User: What is the target?

Expert: A Knr4/Smi1-like domain-containing protein from Bacillales, possibly just one domain of it. The site combines helical residues with a short strand and neighbouring loops.

User: The target sequence is: MQSNQEVLTEARLQVFERIIGVQLPNHYRDFLLRYNGGYPKPYYFIISEGQGKGMVNIFYGIGGMYDNLDKKIDIFDDILNAGFLPIADDSGGNQICIGLTEKCFGNIYFGIHDEDTEDMDNMYFISENFKVFLENLYDDTEE
The starting nanobody is: DVQLQASGGGSVQAGGSLRLSCVASQNIPDDSDVGWYRQVPGSQRERVALIFGAIEFYAGSVEGRFTISRDNAKNSIYLQMNNLKPEDSAVYYCRAEGDSDYWGQGTQVTVSS

Computed backbone of the complex, before any changes:
């Protein structure tokens, strides 16, 4: 049975962090421990003036759910090697990512899906941290 | 201890709507996470909808059909369920999670095809 109800433990989260070699930013860690993935509402965000708005389809969790972080770091190993963790997608397969290197730690980026993801030019800065990213999600119909 | 009382369940035809209510015996702290879970006999409880800060989170099976809401003045949590399907049949439990973890006793929802 695939479910969003899986409760993430601190111990399991630390296993994931050992796999990726870094402790996750605190606001995102708290989100995983409380929610462990799921579909947000509202879900729109601003990419940039030129790119317009994006949307969050689903935040990934850790565990046996279909959209899980372990699978995603394997699929998007080039993004991980560039110092970013994919944490959600949009409906088109583009990735919302959180920065893992010292320079961008905890920053939120939008990565347009293409095969040349080693290039930092494919990443659009969205928010300074995960908490601000969530706070800025909005509903297109309510403005 | 806070006690949660869920109500509003019942029998409904597929495509119908129900609104569940959950009333707390005392104030639910404003910073508590609140939500609805459901359980079919023989299965684990599954997360249906939660409020975390200002954001609502939904399971994929109910996304777009269910809406969670909270009225702190009435110490109440609600679940509006639209376009119900037979697979939504379950006992629905409300939950409030803060310093302590509180569960309602449940309300049955039965959706006939």
């Amino acid at each position: 049975m695939q479910s969003n109800q899986e409760v993430l433990t601190e111990a399991r989260l630390q296993v994931f962090e050992r796999i990726i070699g870094v402790q996750l930013p605190n606001h995102y860690r708290d989100f995983l421990l409380r929610y462990n993935g799921g579909y947000p509402k509202p879900y729109y965000f601003i990419i940039s003036e030129g790119q317009g708005k994006g949307m969050v389809n689903i935040f990934y969790g850790i565990g046996g759910m279909y959209d899980n972080l372990d699978k995603k770091i394997d699929i998007f190993d080039d993004i991980l090697n560039a110092g970013f963790l994919p944490i959600a997608d949009d409906s088109g397969g583009n990735q919302i990512c959180i920065g893992l290197t010292e320079k961008c730690f905890g920053n939120i980026y939008f990565g347009i899906h293409d095969e040349d993801t080693e290039d930092m030019d494919n990443m659009y800065f969205i928010s300074e941290n995960f908490k601000v990213f969530l706070e800025n999600l909005y509903d297109d119909t309510e403005e | 201890d806070v006690q949660l009382q869920a109500s509003g369940g019942g029998s409904v035809q597929a495509g119908g709507s129900l609104r569940l209510s959950c009333v707390a015996s005392q104030n639910i702290p404003d910073d508590s996470d609140v939500g609805w879970y459901r359980q079919v006999p023989g299965s684990q409880r599954e997360r249906v909808a939660l409020i975390f800060g200002a954001i609502e989170f939904y399971a994929g099976s109910v996304e777009g059909r269910f809406t969670i809401s909270r009225d702190n003045a009435k110490n109440s949590i609600y679940l509006q369920m639209n376009n119900l399907k037979p697979e939504d049949s379950a006992v629905y439990y409300c939950r409030a999670e803060g310093d302590s973890d509180y569960w309602g006793q449940g309300t049955q929802v039965t959706v006939s095809s």

Expert: Numbering runs sequentially along each chain, with no antibody scheme. Every structure and outcome here is computed, not measured. The starting nanobody has no reliably predicted pose. Each mutant is made from the incumbent, the best design so far, and compared with it.

User: Evaluate the effect of F57L on the binder's affinity.

Expert: Predicted affinity increases, and this mutant becomes the incumbent. A defined pose emerges, with L57 in CDR2 nestled against target F31, Y35, G37, G38, Y39 and P40. Leucine's flexible, branched side chain plausibly fits this largely nonpolar patch better than a rigid phenyl ring.

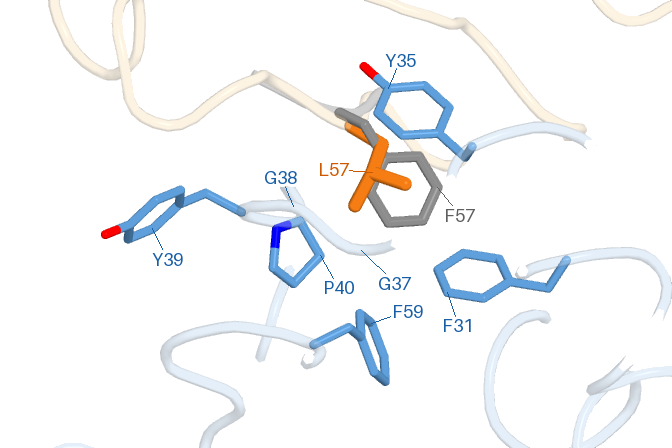
F57L beside target F31, Y35 and G37 to P40, with the old side chain gray, the new one orange and target residues blue. Throughout, dashed lines are the polar contacts of just the one model drawn; the description keeps to bonds found in a majority of the models.

User: What is your verdict on D33E/I55L: a help, a hindrance or neither?

Expert: A predicted help, so both are carried forward. In CDR1, E33 keeps the salt bridge that D33 makes to target R34, and now also lies against and hydrogen-bonds to target Y35, perhaps thanks to its longer reach. In CDR2, I55 contacts target P42, L134 and L137, whereas L55 contacts P40 and L134. Binder framework residue R47 also gains a hydrogen bond to the target's Y35 backbone. Neither substitution can be credited alone.

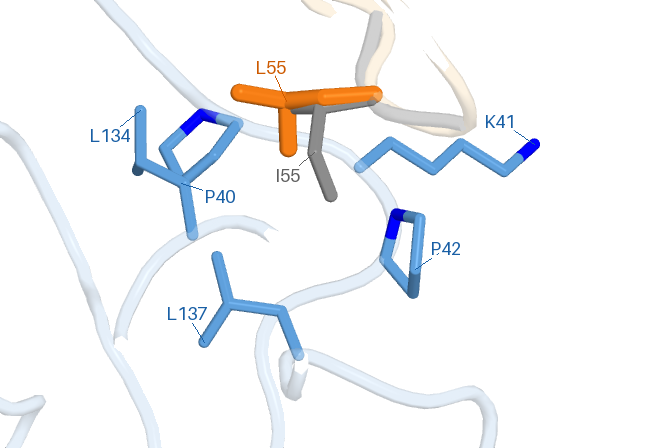
I55L with target P40, K41, P42, L134 and L137.

User: Suppose L50S/F52L/L55I were introduced. What would happen to binding?

Expert: Probably little change, and the incumbent stays. CDR2 positions 50 and 52 both still rest against target Y35 with their smaller side chains. I55 trades target P40 for P42 and L137 while keeping L134. That nonpolar patch seems to accept either isomer, though opposing effects could be cancelling.

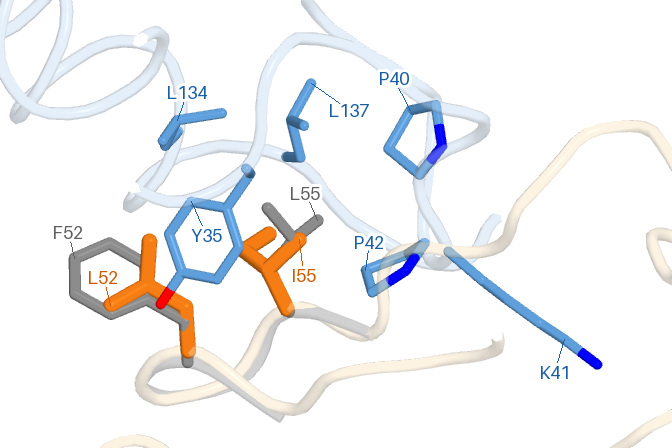
L55I and F52L with target Y35, P40, P42, L134 and L137.

User: Tell me what L57V does to affinity.

Expert: It lowers predicted affinity sharply and is dropped. L57 contacts target F31, Y35, G38, Y39 and P40, but with valine no reliable pose remains. Valine is shorter and branches next to the backbone, so it probably cannot fill the same space. With phenylalanine also faring poorly, shape appears to matter beyond hydrophobicity.

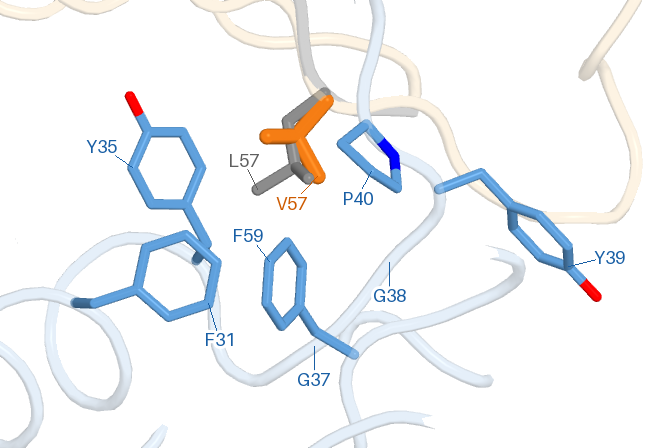
L57V with target F31, Y35 and G37 to P40.

User: Evaluate the effect of F52Y.

Expert: Predicted affinity decreases, so F52 stays. Both rings lie against target Y35, and the contacts do not explain the loss. The added hydroxyl may bring bulk or a desolvation cost with nothing in return.

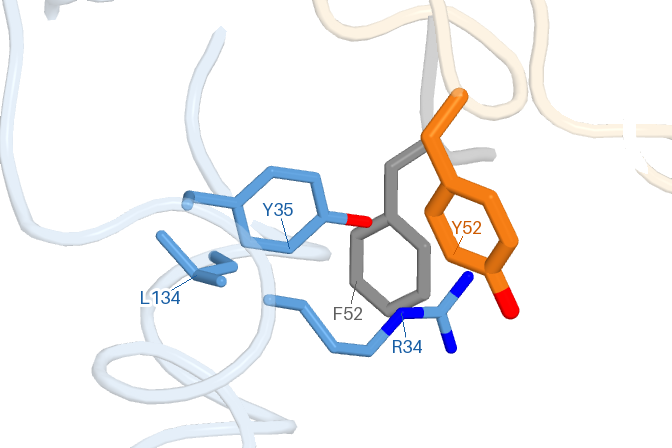
F52Y with target R34, Y35 and L134.

User: Is E33I/L50I/L57Y a help, a hindrance or neither?

Expert: A major hindrance in the prediction, and it is discarded. The mutant has no dependable pose. Isoleucine cannot reproduce E33's salt bridge to target R34 or its hydrogen bond to Y35. L50I reshapes another contact with target Y35, and L57Y puts a ring back where leucine fits. Any of these could contribute.

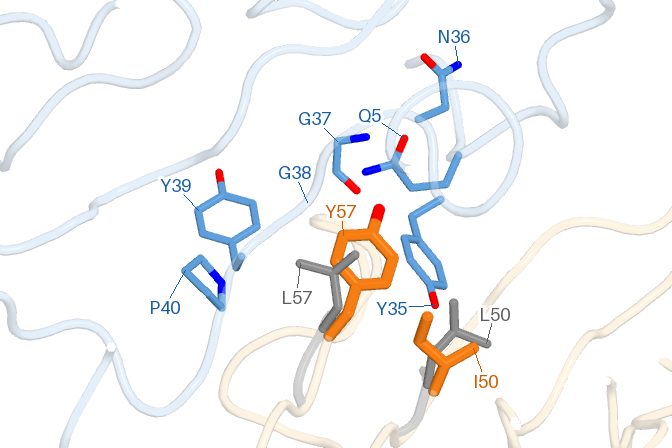
L57Y and L50I laid onto the earlier design's pose, with target Y35 and G37 to P40.

User: Suppose E33V/L57R were introduced. What then?

Expert: Binding would probably weaken greatly, so the incumbent stands. No convincing pose is found. Valine removes the binder's charge partner for target R34 at position 33, while arginine brings a long, charged side chain to the nonpolar patch around target F31 and P40. Both are plausible causes, and this mutant cannot separate them.

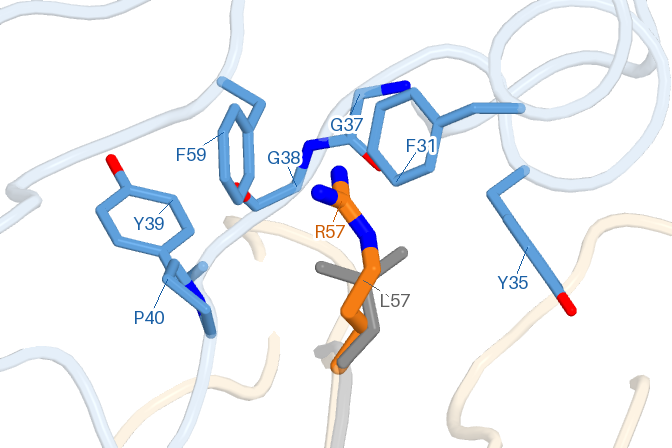
L57R laid onto the earlier design's pose, with target F31, Y35, Y39 and P40.

User: Tell me what E56Q does to affinity.

Expert: It leaves predicted affinity about the same, and E56 is retained. Either residue at this CDR2 position lies against target K41 and forms a backbone-to-backbone hydrogen bond with it. Despite the neighbouring lysine, the negative charge seems to add little, since a main-chain bond does not need it.

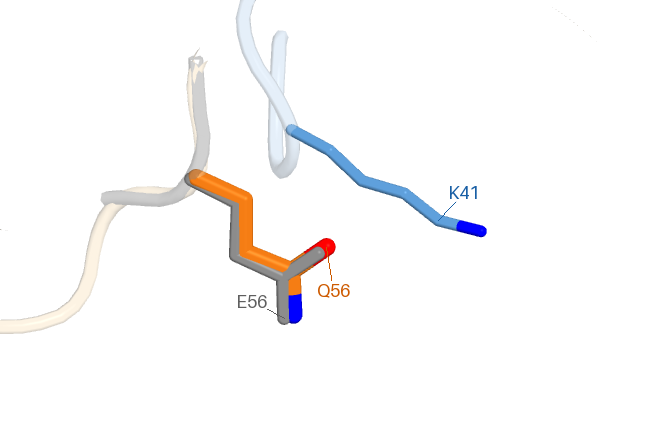
E56Q with target K41.

User: Evaluate the effect of G98D/D99G.

Expert: There is no discernible effect on predicted affinity, so the pair is not adopted. It shifts an aspartate one place along CDR3, and neither position touches the target consistently before or after.

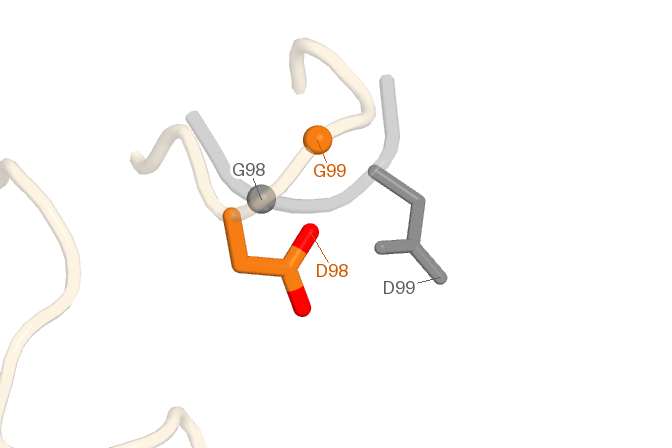
G98D and D99G, with no target residue close enough to be drawn.

User: What is your verdict on F52A?

Expert: A help, by prediction, and this is the new incumbent. F52 lies against target Y35, while A52 only grazes it, so the contacts alone do not explain the gain. Removing the ring may let neighbouring binder residues settle better. That would fit tyrosine doing worse and leucine being tolerated in a combination.

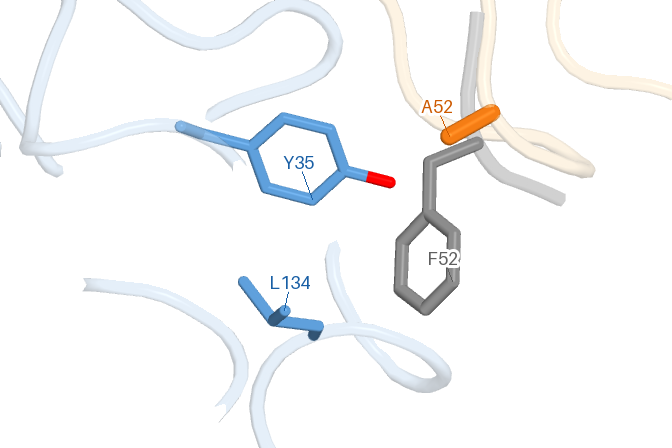
F52A with target Y35 and L134.

User: Suppose A54K/A59S/G98D were introduced. What would binding do?

Expert: It would likely improve, and all three are carried forward. In CDR2, A54 only brushes target K41 and P42, whereas K54 reaches across to lie against target E135 and hydrogen-bond to the backbone of E135 and L137. Lysine's long chain and amino tip suit such backbone carbonyls. Binder position 59 skims target Y39 as either residue, and position 98 still has no lasting contact. K54 is the likeliest contributor, though it is not tested alone.

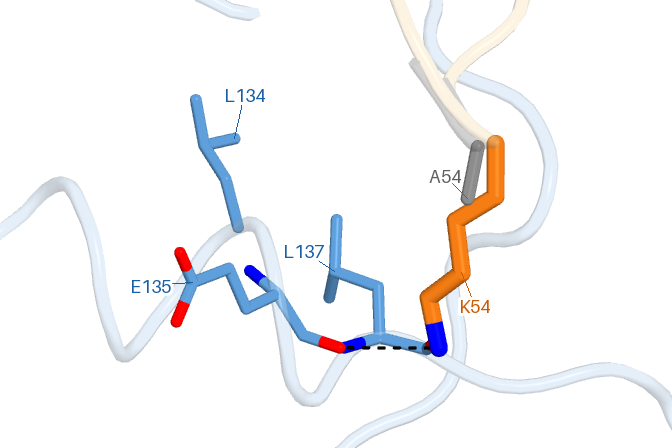
A54K with target L134, E135 and L137.

User: Tell me what E33Y/Y58P/S59R does to affinity.

Expert: It lowers predicted affinity drastically and is set aside. No trustworthy pose survives. Tyrosine cannot replace E33's salt bridge to target R34. In CDR2, Y58 makes a backbone-to-backbone hydrogen bond with target Y39, which proline could disrupt because it lacks an amide hydrogen and constrains the chain. R59 adds bulk and charge where serine only skims target Y39. Their separate effects are unknown.

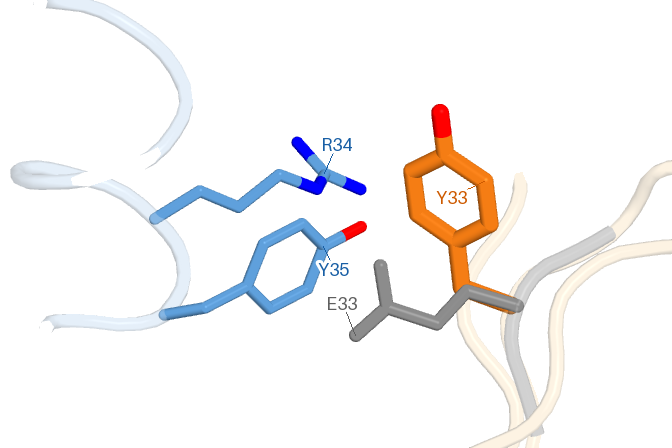
E33Y laid onto the earlier design's pose, with target R34 and Y35.

User: Evaluate the effect of L50Y/E97D.

Expert: Predicted affinity decreases steeply, and the incumbent holds. Y50 lies against target Y35 as leucine does, but shortening E97 in CDR3 removes its salt bridge to target R34. Binder R47 also loses a hydrogen bond to the target's G37 backbone, and binder L55 loses contact with target P40. These wider losses suggest the binder shifts, through the larger ring, the shorter acid or both.

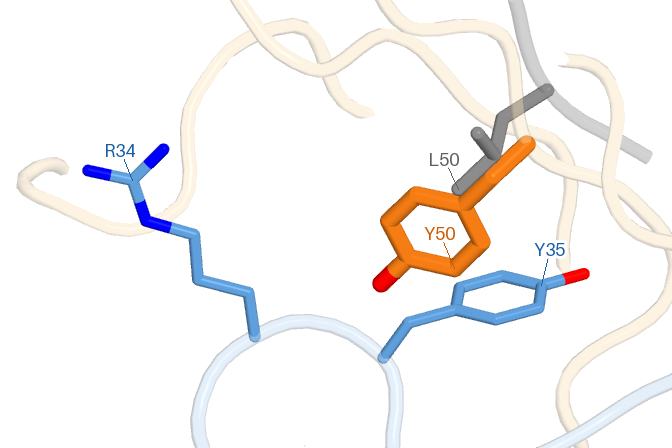
L50Y with target R34 and Y35.

User: Is E97D alone a help, a hindrance or neither, or would you group it with K54Y/L57H/Y58V? Take K54Y/L57H/Y58V first.

Expert: K54Y/L57H/Y58V is a severe predicted hindrance and is not kept. The mutant cannot be placed reliably on the target. Y54 lacks the amino group that bonds to the backbone of target E135 and L137, and H57 puts a polar ring in leucine's nonpolar niche. V58 could in principle keep the backbone bond to target Y39, but loses the aromatic side chain. No one substitution can be blamed.

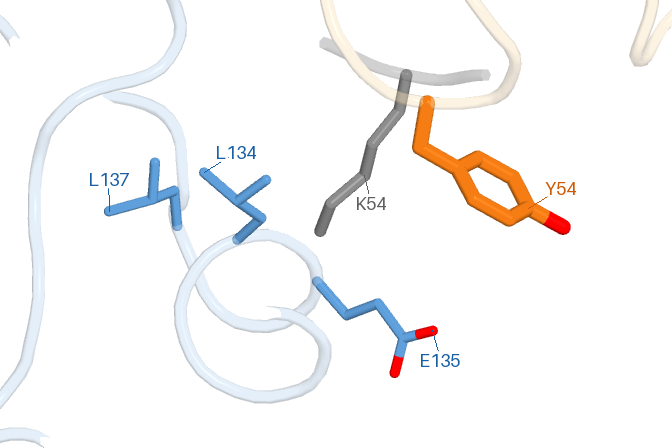
K54Y laid onto the earlier design's pose, with target L134, E135 and L137.

User: Suppose E97D were introduced by itself. What would happen?

Expert: Binding would probably weaken, so E97 stays. Aspartate has the same charge but is apparently too short to reach target R34, and it makes no stable target contact. Binder R47 gains contact with target Y35 but again loses its bond to the G37 backbone, and binder L55 again leaves target P40. E97D alone thus reproduces those losses, while the steeper drop with L50Y/E97D suggests that Y50 adds its own penalty.

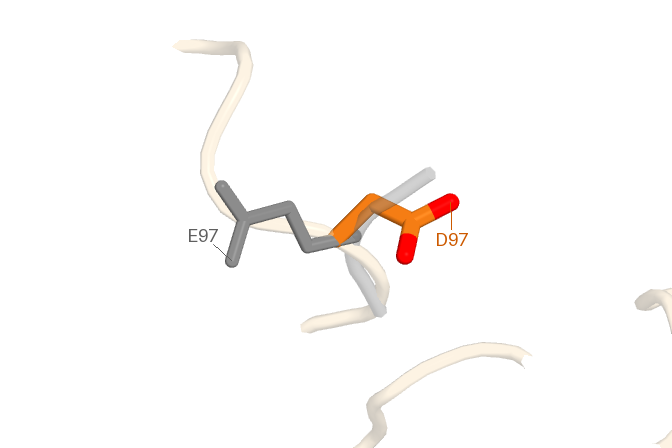
E97D with the old binder laid onto the new pose and no target residue close enough to be drawn.

User: Which design is best overall?

Expert: The one carrying D33E/F52A/A54K/I55L/F57L/A59S/G98D. It is predicted to bind far better than the start, with moderate confidence in the modelled interface.

Its sequence is: DVQLQASGGGSVQAGGSLRLSCVASQNIPDDSEVGWYRQVPGSQRERVALIAGKLELYSGSVEGRFTISRDNAKNSIYLQMNNLKPEDSAVYYCRAEDDSDYWGQGTQVTVSS

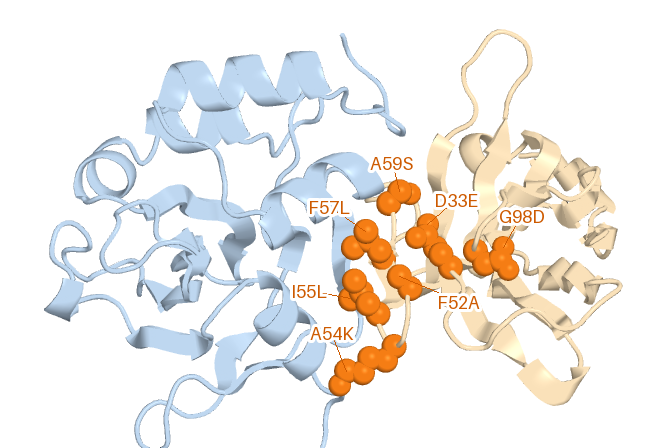
The whole final complex, with the target pale blue, the binder pale orange and side chains that differ from the start as orange spheres.

User: What does this target want from a binder?

Expert: The predictions favor leucine at binder position 57, filling the patch formed by target F31, Y35 and G38 to P40. They favor glutamates at binder positions 33 and 97, both pairing with target R34, although the evidence for 33 comes only from combined substitutions.

Around that core, the favored design has a small residue at 52, leucine at 50 against target Y35, an aliphatic side chain at 55 against target L134, and lysine at 54 reaching the backbone of target E135 and L137. The binder's main chain at 56 and 58 bonds to target K41 and Y39. In its framework, R47 bonds to the backbone of target Y35 and G37, and E63 rests against target Y39.

The predictions argue against valine or phenylalanine at binder position 57, tyrosine at 52 and aspartate at 97, and probably tyrosine at 50. On the weaker evidence of combined substitutions, they also discourage other rings or a charge at 57, removing the acid at 33, and proline at 58.